The target is a DUF2922 domain-containing protein from Selenomonas, and the sequence shown may be one domain of it: MKTLKMVFTLEAGGNITYSLNDPKEGLTRKEVTDVMQTMLDKKAVESAGEIATAIKDAYIYDASRLELE
The starting binder is a nanobody of 125 residues: DVQLVESGGGLVQPGGSLRLSCAASGRTISDYAMGWFRQAPGKEREFVVAITWSGGTMDAVSLEGRFTISRDNAKNTVYLQINSLRPEDTAVYYCASSLRPDSLLLALRELYAYWGQGTLVTVSS

The predicted pose of the binder on its target:
């Protein structure tokens, strides 16, 4: 299963991460970081009253289950 | 007219579970993104979880997977399953429907054109 991870840096130095499961195929880094920048510009990313100030990382996490027996 | 009606809120103890429902009329929910937001007293309305028109879901990792969105297209209804409830989950929960069918901006309140009236979830301490 593929999951898009969007990681932001908070003002005090911690992180907040959003996960999108089953992202569309063919997502590019530019598409994702443009969205993340829009979220920052709109101050839409916060945790416990602390606002995100920067993009830290964006990546696809791809994991699968191994069959047993 | 697009209407979203939330239900299923109530008083629960820490560690409990609730399933919220959002019945939609005036649009077919599978054509849009649907989201859940919540607002605790004195705070801004914050993103909880969303589902895209194609069925992908987004959540904040800080919620530790405790919030799961699903939908039943035949009933035109979206659900929020909340597990392992904590006192800090106390809030009014809002269902919302997007203006456009596809976007990665699912956590952005401005994506959503239609909102329900909310259902109160109270987690006793």
């Amino acid at each position: 299963m593929k999951t898009l991870k969007m990681v932001f840096t908070l003002e005090a130095g911690g992180n907040i991460t959003y996960s999108l499961n089953d992202p569309k195929e063919g997502l590019t880094r530019k598409e994702v970081t443009d969205v993340m920048q829009t979220m920052l510009d709109k101050k839409a990313v916060e945790s416990a009253g602390e606002i995100a100030t920067a993009i830290k990382d964006a990546y696809i996490y791809d994991a699968s289950r191994l069959e047993l027996e | 007219d697009v209407q979203l009606v939330e239900s299923g809120g109530g008083l629960v103890q820490p560690g409990g579970s609730l399933r919220l429902s959002c019945a939609a009329s005036g649009r077919t929910i599978s054509d849009y993104a649907m989201g859940w937001f919540r607002q605790a007293p004195g705070k801004e309305r914050e993103f909880v979880v969303a589902i895209t028109w194609s069925g992908g879901t987004m959540d904040a990792v800080s919620l530790e997977g405790r919030f799961t969105i699903s939908r039943d297209n035949a009933k035109n209804t979206v659900y929020l399953q909340i597990n392992s409830l904590r006192p800090e989950d106390t809030a009014v929960y809002y269902c919302a429907s997007s203006l456009r069918p596809d976007s990665l901006l699912l956590a952005l309140r401005e994506l959503y054109a239609y909102w329900g009236q909310g259902t109160l979830v109270t987690v006793s301490s």

Residues are numbered sequentially along each chain as shown, not by an antibody scheme. No measured affinities support the structures or the outcomes reported here; both are computed.

The site on the target combines a strand, running from Thr17 to Asn21, with a helix that presents Val35, Thr38 and Lys42. Met6 lies on a neighboring strand, and Ala44 sits in the loop after the helix. In the starting model, the binder's second CDR (CDR2) and the framework residues after it line up along the strand: Thr57, Asp59 and Val61 form backbone hydrogen bonds with the target's Asn21, Ser19 and Thr17. Met58 lies against Met6, Ser19 and Leu20, while Phe47 and Ala60 rest on Tyr18. The third CDR (CDR3) covers the helix, with Leu104 and Leu105 against Val35, Leu105 also reaching Thr38, and Leu108 against Lys42 and Ala44. Ala107 meets Tyr18. This starting design is the first incumbent.

The first mutant carries two mutations, valine in place of Asp59 in CDR2 and proline in place of Ser103 in CDR3. Asp59 pairs with the target's Ser19 through its backbone, and Ser103 has no steady target contact. The mutant ranks far higher and becomes the incumbent. Val59 keeps the backbone pairing, and Pro103 now packs against Leu20. Both mutations replace a polar or charged side chain with a nonpolar one, which probably suits this surface better, though their shares cannot be separated.

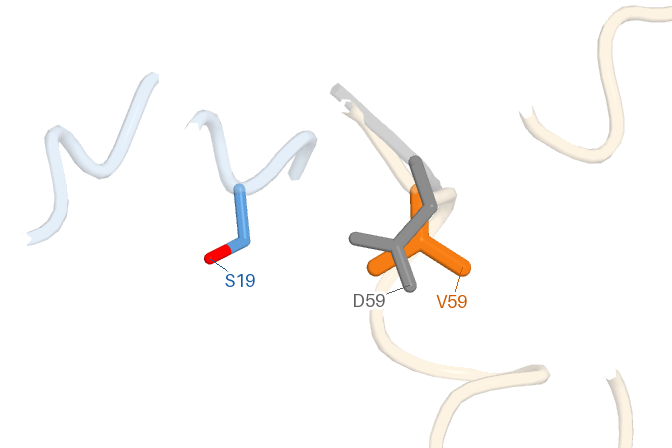
Close-up of valine in place of Asp59, with the old side chain in gray, the new one in orange and the target's Ser19 in blue. Throughout, dashed lines are the polar contacts of just the one model drawn; a bond that most other predictions lack is treated as absent in the text.

Next comes a single mutation, serine in place of Thr57 in CDR2. Thr57 bonds to the target's Asn21 through both its backbone and its side chain. The predicted binding is essentially unchanged, and the incumbent stays. Ser57 keeps every one of those hydrogen bonds. Serine has the same hydroxyl group as threonine, which likely explains the tie.

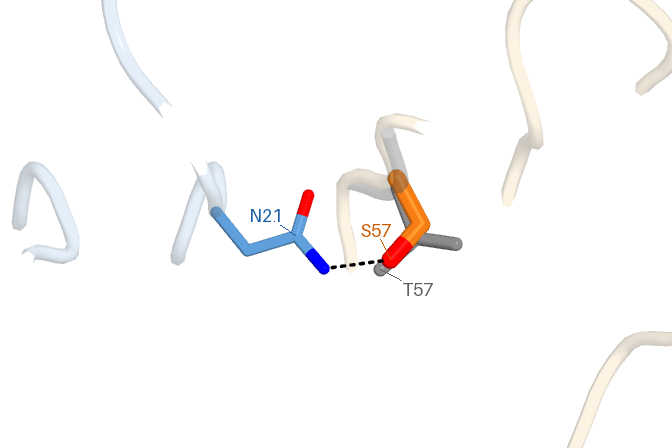
Close-up of serine in place of Thr57, with the target's Asn21.

Another mutant has lysine in place of Leu108 in CDR3, where the leucine lies against the target's Lys42. It is a far poorer predicted binder, and the incumbent is kept. The model settles on no reliable bound arrangement, so new contacts cannot be read. A likely reason is charge: the mutation sets a positive side chain near a positive one on the target.

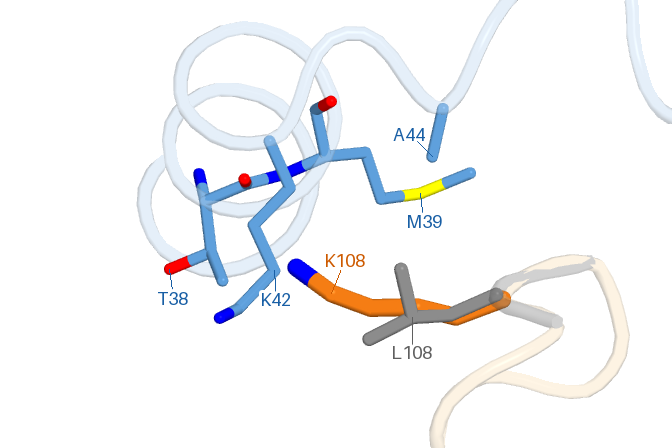
Close-up of lysine in place of Leu108, laid onto the earlier design's pose, with the target's Thr38, Met39, Lys42 and Ala44.

Two CDR3 mutations follow together, threonine in place of Leu104 and phenylalanine in place of Leu108. Leu104 packs against the target's Leu27 and Val35, and Leu108 against Lys42. The pair falls far behind in the prediction and is not carried forward. Again the modelled complex is too uncertain to show what the new side chains touch. Threonine is smaller and more polar than leucine, a plausible handicap beside Leu27 and Val35, but the result cannot be pinned on either mutation.

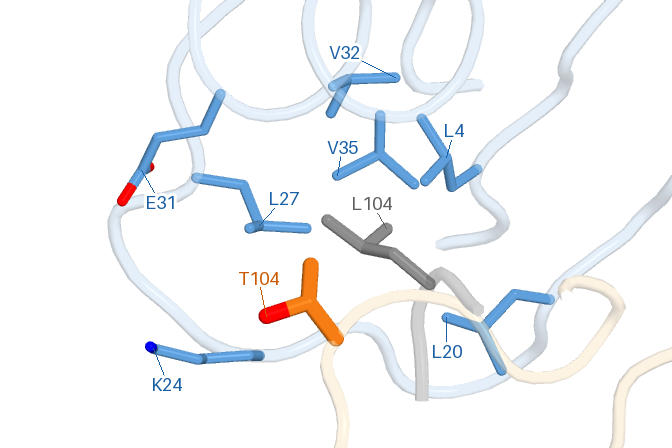
Close-up of threonine in place of Leu104, with the target's Leu4, Leu20, Lys24, Leu27, Glu31, Val32 and Val35.

In the next mutant, aspartate takes the place of Val59 and asparagine the place of Asp102. Val59 pairs with the target's Ser19 through its backbone; Asp102 has no steady contact. This mutant ranks lower, and the incumbent remains. Asp59 retains the backbone pairing, Asn102 makes only a slight contact with Val35, and the binder's Val61 no longer packs on Ser19. Asp59 brings back a charge without gaining a polar partner on the target, which may explain part of the drop.

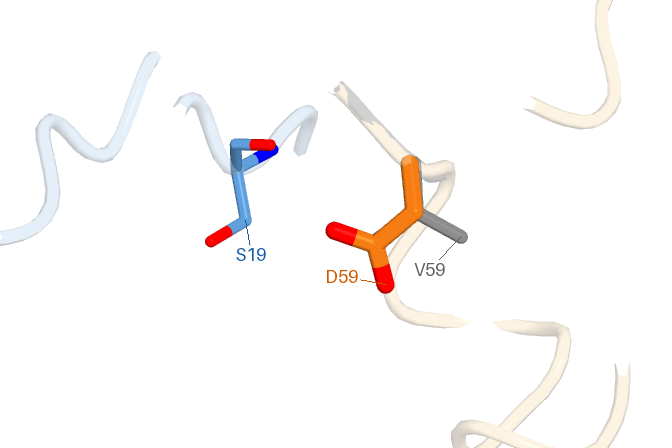
Close-up of aspartate in place of Val59, with the target's Ser19.

Histidine in place of Thr57 is then combined with tyrosine in place of Pro103. Thr57 holds the target's Asn21 through backbone and side chain, and Pro103 packs on Leu20. The mutations are together predicted to impair binding severely, so the incumbent stands. His57 keeps the backbone bonds but loses the one from the side chain. Tyr103 still packs on Leu20 and adds Lys24, while Leu105 regains Thr38. Elsewhere, the binder's Glu46 loses its hydrogen bond to the backbone of Ala48, and Val61 its packing on Ser19. Losing the hydroxyl at position 57 may contribute, but the larger side chain at 103 could matter as much.

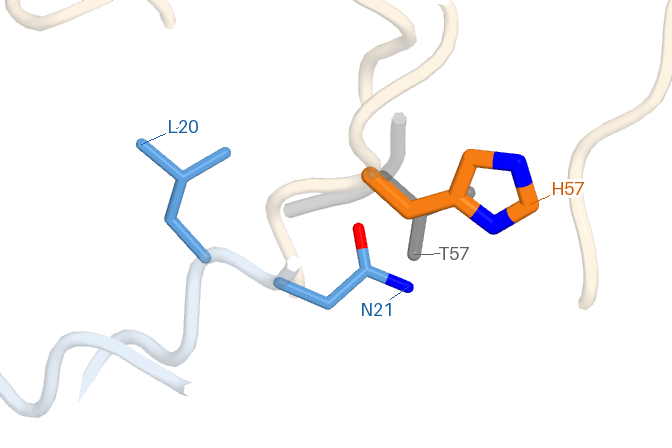
Close-up of histidine in place of Thr57, with the target's Leu20 and Asn21.

The following mutant has glutamine in place of Gly56 in CDR2. Gly56 makes no more than a marginal contact with the target's Asn21. The mutant comes out ahead in the prediction and becomes the new incumbent. The side chain of Gln56 forms hydrogen bonds to the backbone of Asn21 and Asp22. Glycine has no side chain to offer there, so a longer, polar one probably accounts for the gain.

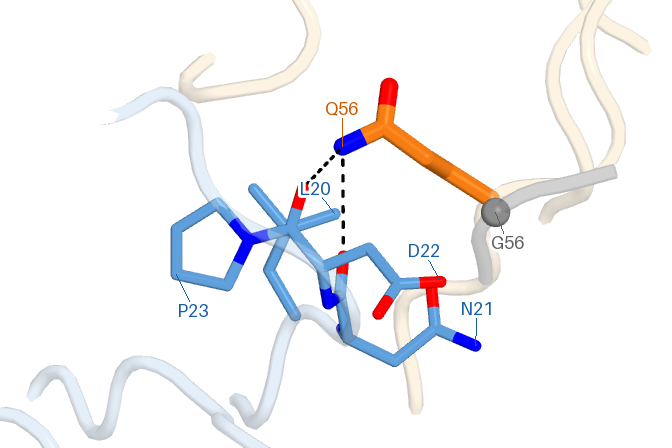
Close-up of glutamine in place of Gly56, with the target's Leu20, Asn21, Asp22 and Pro23.

Now tryptophan stands in place of Met58 and tyrosine in place of Leu106. Met58 packs against the target's Met6, Tyr18 and Leu20, whereas Leu106 grazes Leu20. The double mutant ranks far lower, leaving the incumbent as it was. No dependable pose emerges. Both new side chains are bulkier and aromatic, and the site may lack room for one or both, but the contacts cannot confirm this.

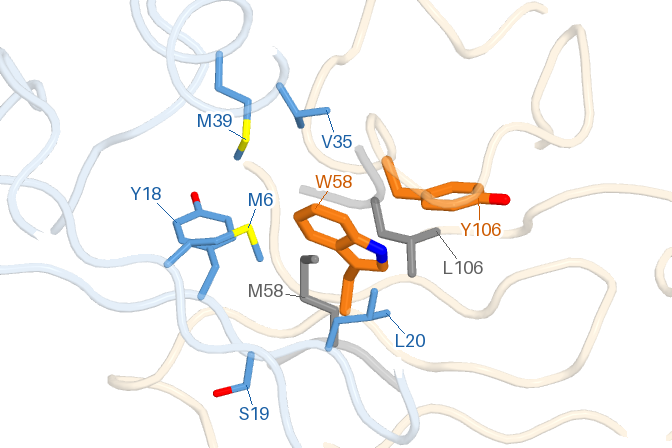
Close-up of tryptophan in place of Met58 and tyrosine in place of Leu106, with the target's Met6, Tyr18, Ser19, Leu20, Val35 and Met39.

Serine in place of Val59 is paired with tryptophan in place of Ala107. Val59 has its backbone pairing with the target's Ser19, and Ala107 sits against Tyr18. The mutant comes out behind in the prediction, and the incumbent is retained. Ser59 preserves the pairing, while Trp107 moves from Tyr18 to Met39 and Ala44. Gln56 gains packing on Asp22, but the binder's Lys43, Glu44 and Glu46 lose contacts with the target's Ala48 and Glu46. The size of tryptophan probably disturbs this edge of the interface, although Ser59 may also weigh on the result.

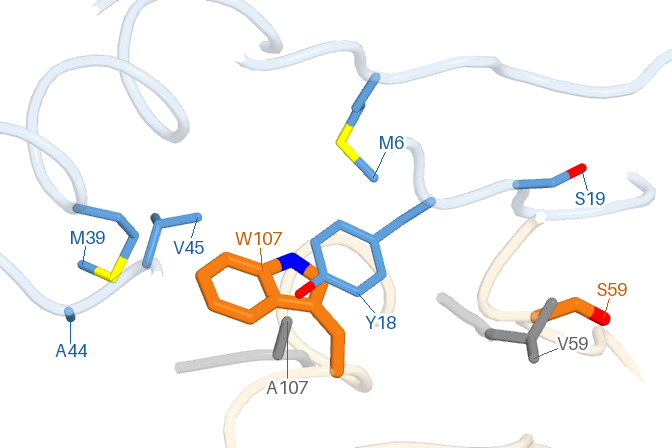
Close-up of tryptophan in place of Ala107 and serine in place of Val59, with the target's Met6, Tyr18, Ser19, Met39, Ala44 and Val45.

A further pair places alanine at Val59 and valine at Leu104. Val59 bonds to the target's Ser19 through its backbone, and Leu104 packs on Leu27 and Val35. Predicted binding is poorer, and the incumbent does not change. Ala59 keeps its pairing and Val104 still meets both hydrophobic residues, but Gln56 loses its hydrogen bond to the backbone of Asn21. Each mutation trims a nonpolar side chain, so reduced packing is a reasonable, unproven explanation.

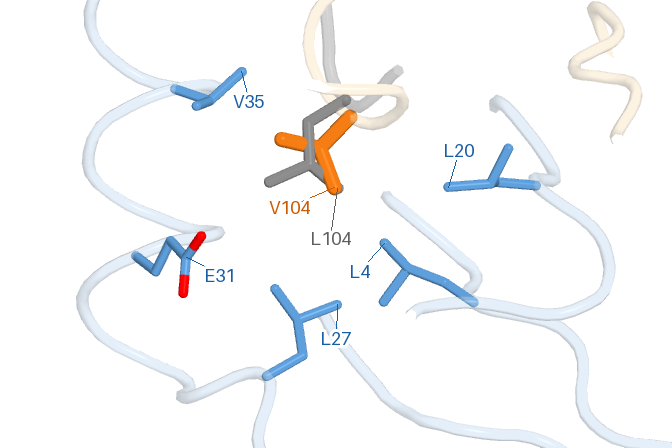
Close-up of valine in place of Leu104, with the target's Leu4, Leu20, Leu27, Glu31 and Val35.

Glutamate next replaces both Gln56 and Leu104. Gln56 forms side-chain hydrogen bonds to the backbone of the target's Asn21 and Asp22; Leu104 packs on Leu27 and Val35. The mutant is a far poorer predicted binder, and the incumbent holds. Its bound pose is not reliable enough to yield contacts. A negative charge at position 104, beside hydrophobic target residues, is a likely liability, but the effect of Glu56 is not isolated.

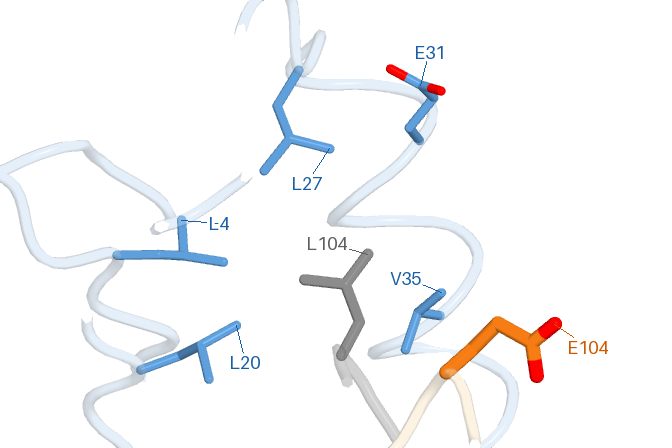
Close-up of glutamate in place of Leu104, laid onto the earlier design's pose, with the target's Leu4, Leu20, Leu27, Glu31 and Val35.

Leucine in place of Glu110 is tested alone. Glu110 forms a salt bridge with the target's Lys42. The mutant ranks level with the incumbent, which is kept. Leu110 packs against Lys42 instead, while Leu108 gives up its own packing there. One kind of contact with the lysine seems to offset the other.

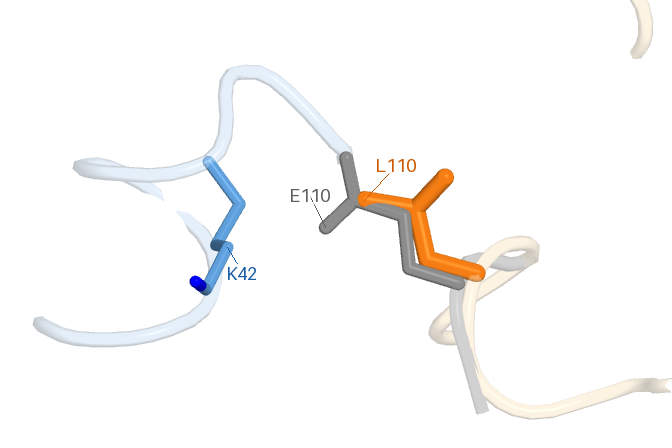
Close-up of leucine in place of Glu110, with the target's Lys42.

Isoleucine in place of Gln56 then joins tyrosine in place of Leu104. Gln56 bonds to the backbone of the target's Asn21 and Asp22, and Leu104 packs on Leu27 and Val35. The combination ranks lower, so the incumbent continues. Ile56 packs on Leu20 but loses both hydrogen bonds. Tyr104 keeps its earlier partners, adds Leu4 and Leu20, and bonds to the backbone of Lys24; Leu105 regains Thr38, and Pro103 leaves Leu20. The added contacts at 104 do not explain the decline, whereas the lost polar bonds at 56 may.

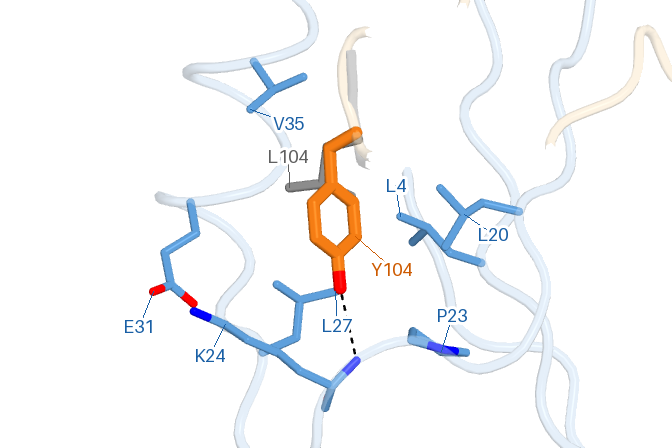
Close-up of tyrosine in place of Leu104, with the target's Leu4, Leu20, Pro23, Lys24, Leu27, Glu31 and Val35.

Another mutant has leucine in place of Gln56 and glycine in place of Ala107. The glutamine holds the backbone of the target's Asn21 and Asp22, and the alanine packs on Tyr18. This pair drops far down the ranking, and the incumbent is unchanged. The model gives no trustworthy arrangement. Leucine cannot form the glutamine's side-chain hydrogen bonds, and glycine has no side chain to pack on Tyr18; either loss could contribute.

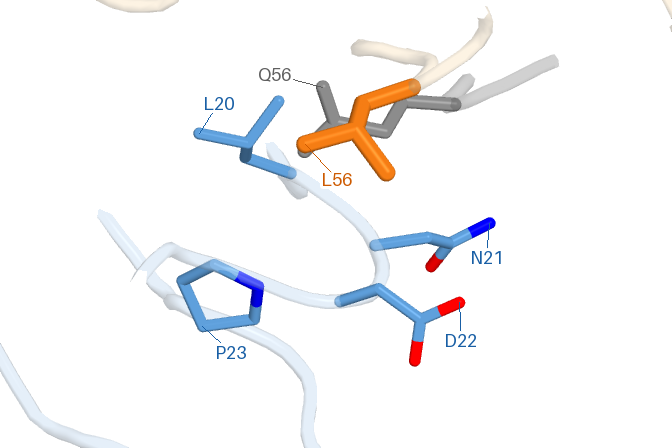
Close-up of leucine in place of Gln56, with the target's Leu20, Asn21, Asp22 and Pro23.

Proline in place of Leu105 follows as a single mutation. Leu105 packs on the target's Val35. The mutation is predicted to impair binding strongly, and the incumbent stays in place. No new contacts can be assigned with confidence. Proline is smaller than leucine and probably fills the space beside Val35 less well.

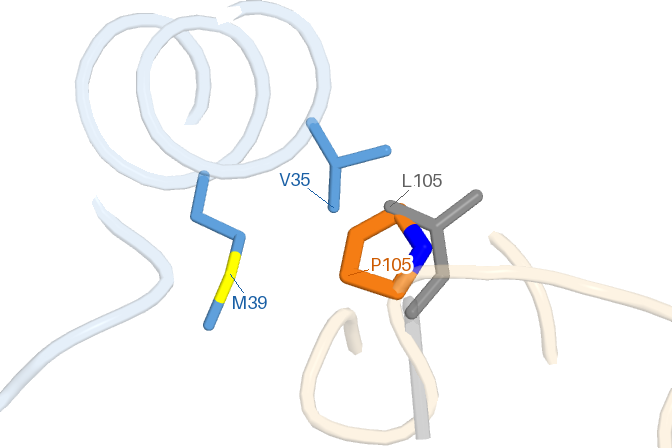
Close-up of proline in place of Leu105, with the target's Val35 and Met39.

Two aromatic mutations come together next, phenylalanine in place of Leu105 and tyrosine in place of Leu108. Leu105 touches the target's Val35, and Leu108 touches Lys42. The mutant is a better predicted binder and takes over as the incumbent. Phe105 packs on Val35 and Thr38, while Tyr108 spreads over Thr38, Met39, Lys42 and Ala44. Gln56 also packs on Leu20 and Arg109 on Ala44, although Met58 loses Met6 and the binder's Glu44 comes close to the target's like-charged Glu46. The larger aromatic side chains likely cover more of the helix, but the gain belongs to the pair.

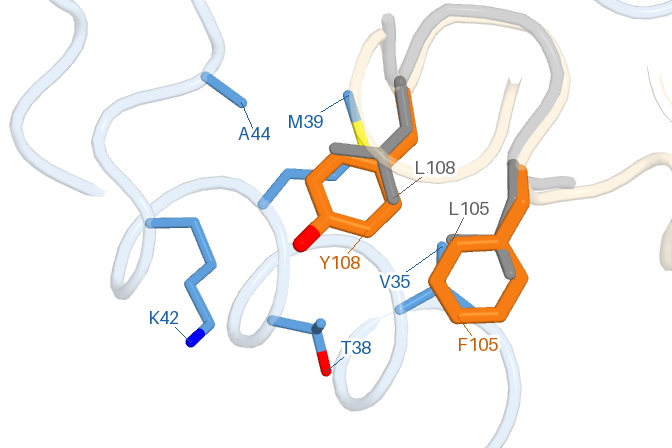
Close-up of tyrosine in place of Leu108 and phenylalanine in place of Leu105, with the target's Val35, Thr38, Met39, Lys42 and Ala44.

Threonine in place of Leu104 is now combined with arginine in place of Tyr108. Leu104 packs on the target's Leu27, Val32 and Val35; Tyr108 covers Thr38, Met39, Lys42 and Ala44. The mutant falls far behind, and the incumbent stays. Thr104 retains just a faint contact with Val35. Arg108 packs on Met39 and Lys42 but sets its positive charge close to that lysine. New contacts appear elsewhere, including a salt bridge from Glu64 to Lys5, yet Gln56 and Pro103 both lose Leu20. Weaker hydrophobic packing and like charges may each contribute.

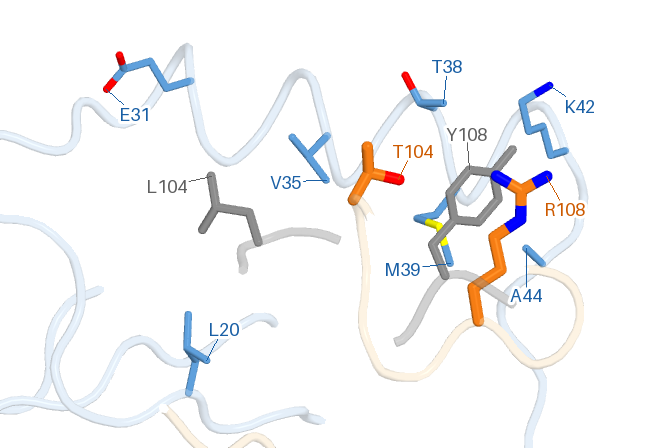
Close-up of arginine in place of Tyr108 and threonine in place of Leu104, with the target's Leu20, Glu31, Val35, Thr38, Met39, Lys42 and Ala44.

Alanine replaces both Leu104 and Arg109 in the next mutant. Leu104 packs on the target's Leu27, Val32 and Val35. Arg109 packs on Ala44, forms a salt bridge with Glu46 and, through its side chain, bonds to the backbone of Lys43. The double mutant ranks far lower and is set aside. Its pose is too uncertain to interpret. Alanine is too small to replace the leucine's packing and lacks the arginine's charge, so either loss could matter.

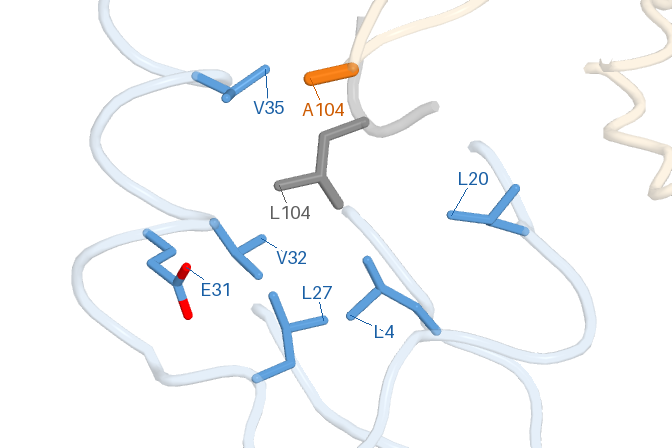
Close-up of alanine in place of Leu104, laid onto the earlier design's pose, with the target's Leu4, Leu20, Leu27, Glu31, Val32 and Val35.

The overall best is therefore the incumbent with Gln56, Val59, Pro103, Phe105 and Tyr108, which is predicted to bind far better than the starting design: DVQLVESGGGLVQPGGSLRLSCAASGRTISDYAMGWFRQAPGKEREFVVAITWSGQTMVAVSLEGRFTISRDNAKNTVYLQINSLRPEDTAVYYCASSLRPDPLFLAYRELYAYWGQGTLVTVSS

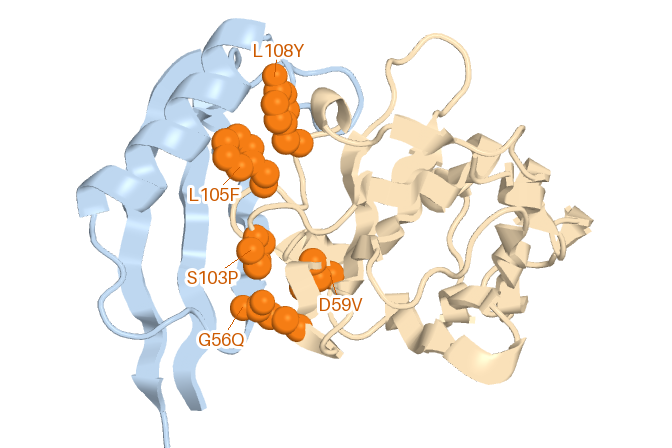
The whole final complex, with the target in pale blue, the binder in pale orange and the side chains that differ from the start as orange spheres.

The predictions favor a binder that pairs with the target's strand and covers its helix with nonpolar and aromatic side chains. Along the strand, position 56 favors a long, neutral, polar side chain: glutamine improves on glycine, while glutamate, isoleucine and leucine all fall behind, each alongside another mutation. Position 57 accepts threonine or serine, both of which keep the hydroxyl; histidine does worse, but only in a pair. At 59, valine is favored over aspartate, serine and alanine, although every comparison includes a second mutation. The backbone pairing survives all of these changes, so it does not by itself explain the preference. Met58 is best left in place on present evidence, with tryptophan tested only in company.

Over the helix, Leu104 appears to need both size and a nonpolar character. Threonine, valine, glutamate, tyrosine and alanine all rank lower there, always with a partner mutation, and tyrosine shows that more contacts need not mean a better prediction. Position 105 should fill the space beside Val35 and Thr38: phenylalanine is favored as part of a pair, and proline alone is strongly disfavored. At 108, tyrosine belongs to that same favorable pair. Lysine alone does badly and arginine does so in company, so a positive charge facing the target's Lys42 is best avoided. Phenylalanine at 108 remains unresolved, since it appears only beside Thr104.

Around these positions, proline at 103 is favored over serine and tyrosine, and a small alanine at 107 over tryptophan and glycine, again only in combinations. Arg109 has suitable partners in Glu46 and the backbone of Lys43, though its own importance is not isolated. Position 110 looks tolerant, with glutamate and leucine ranking alike before the aromatic pair is introduced.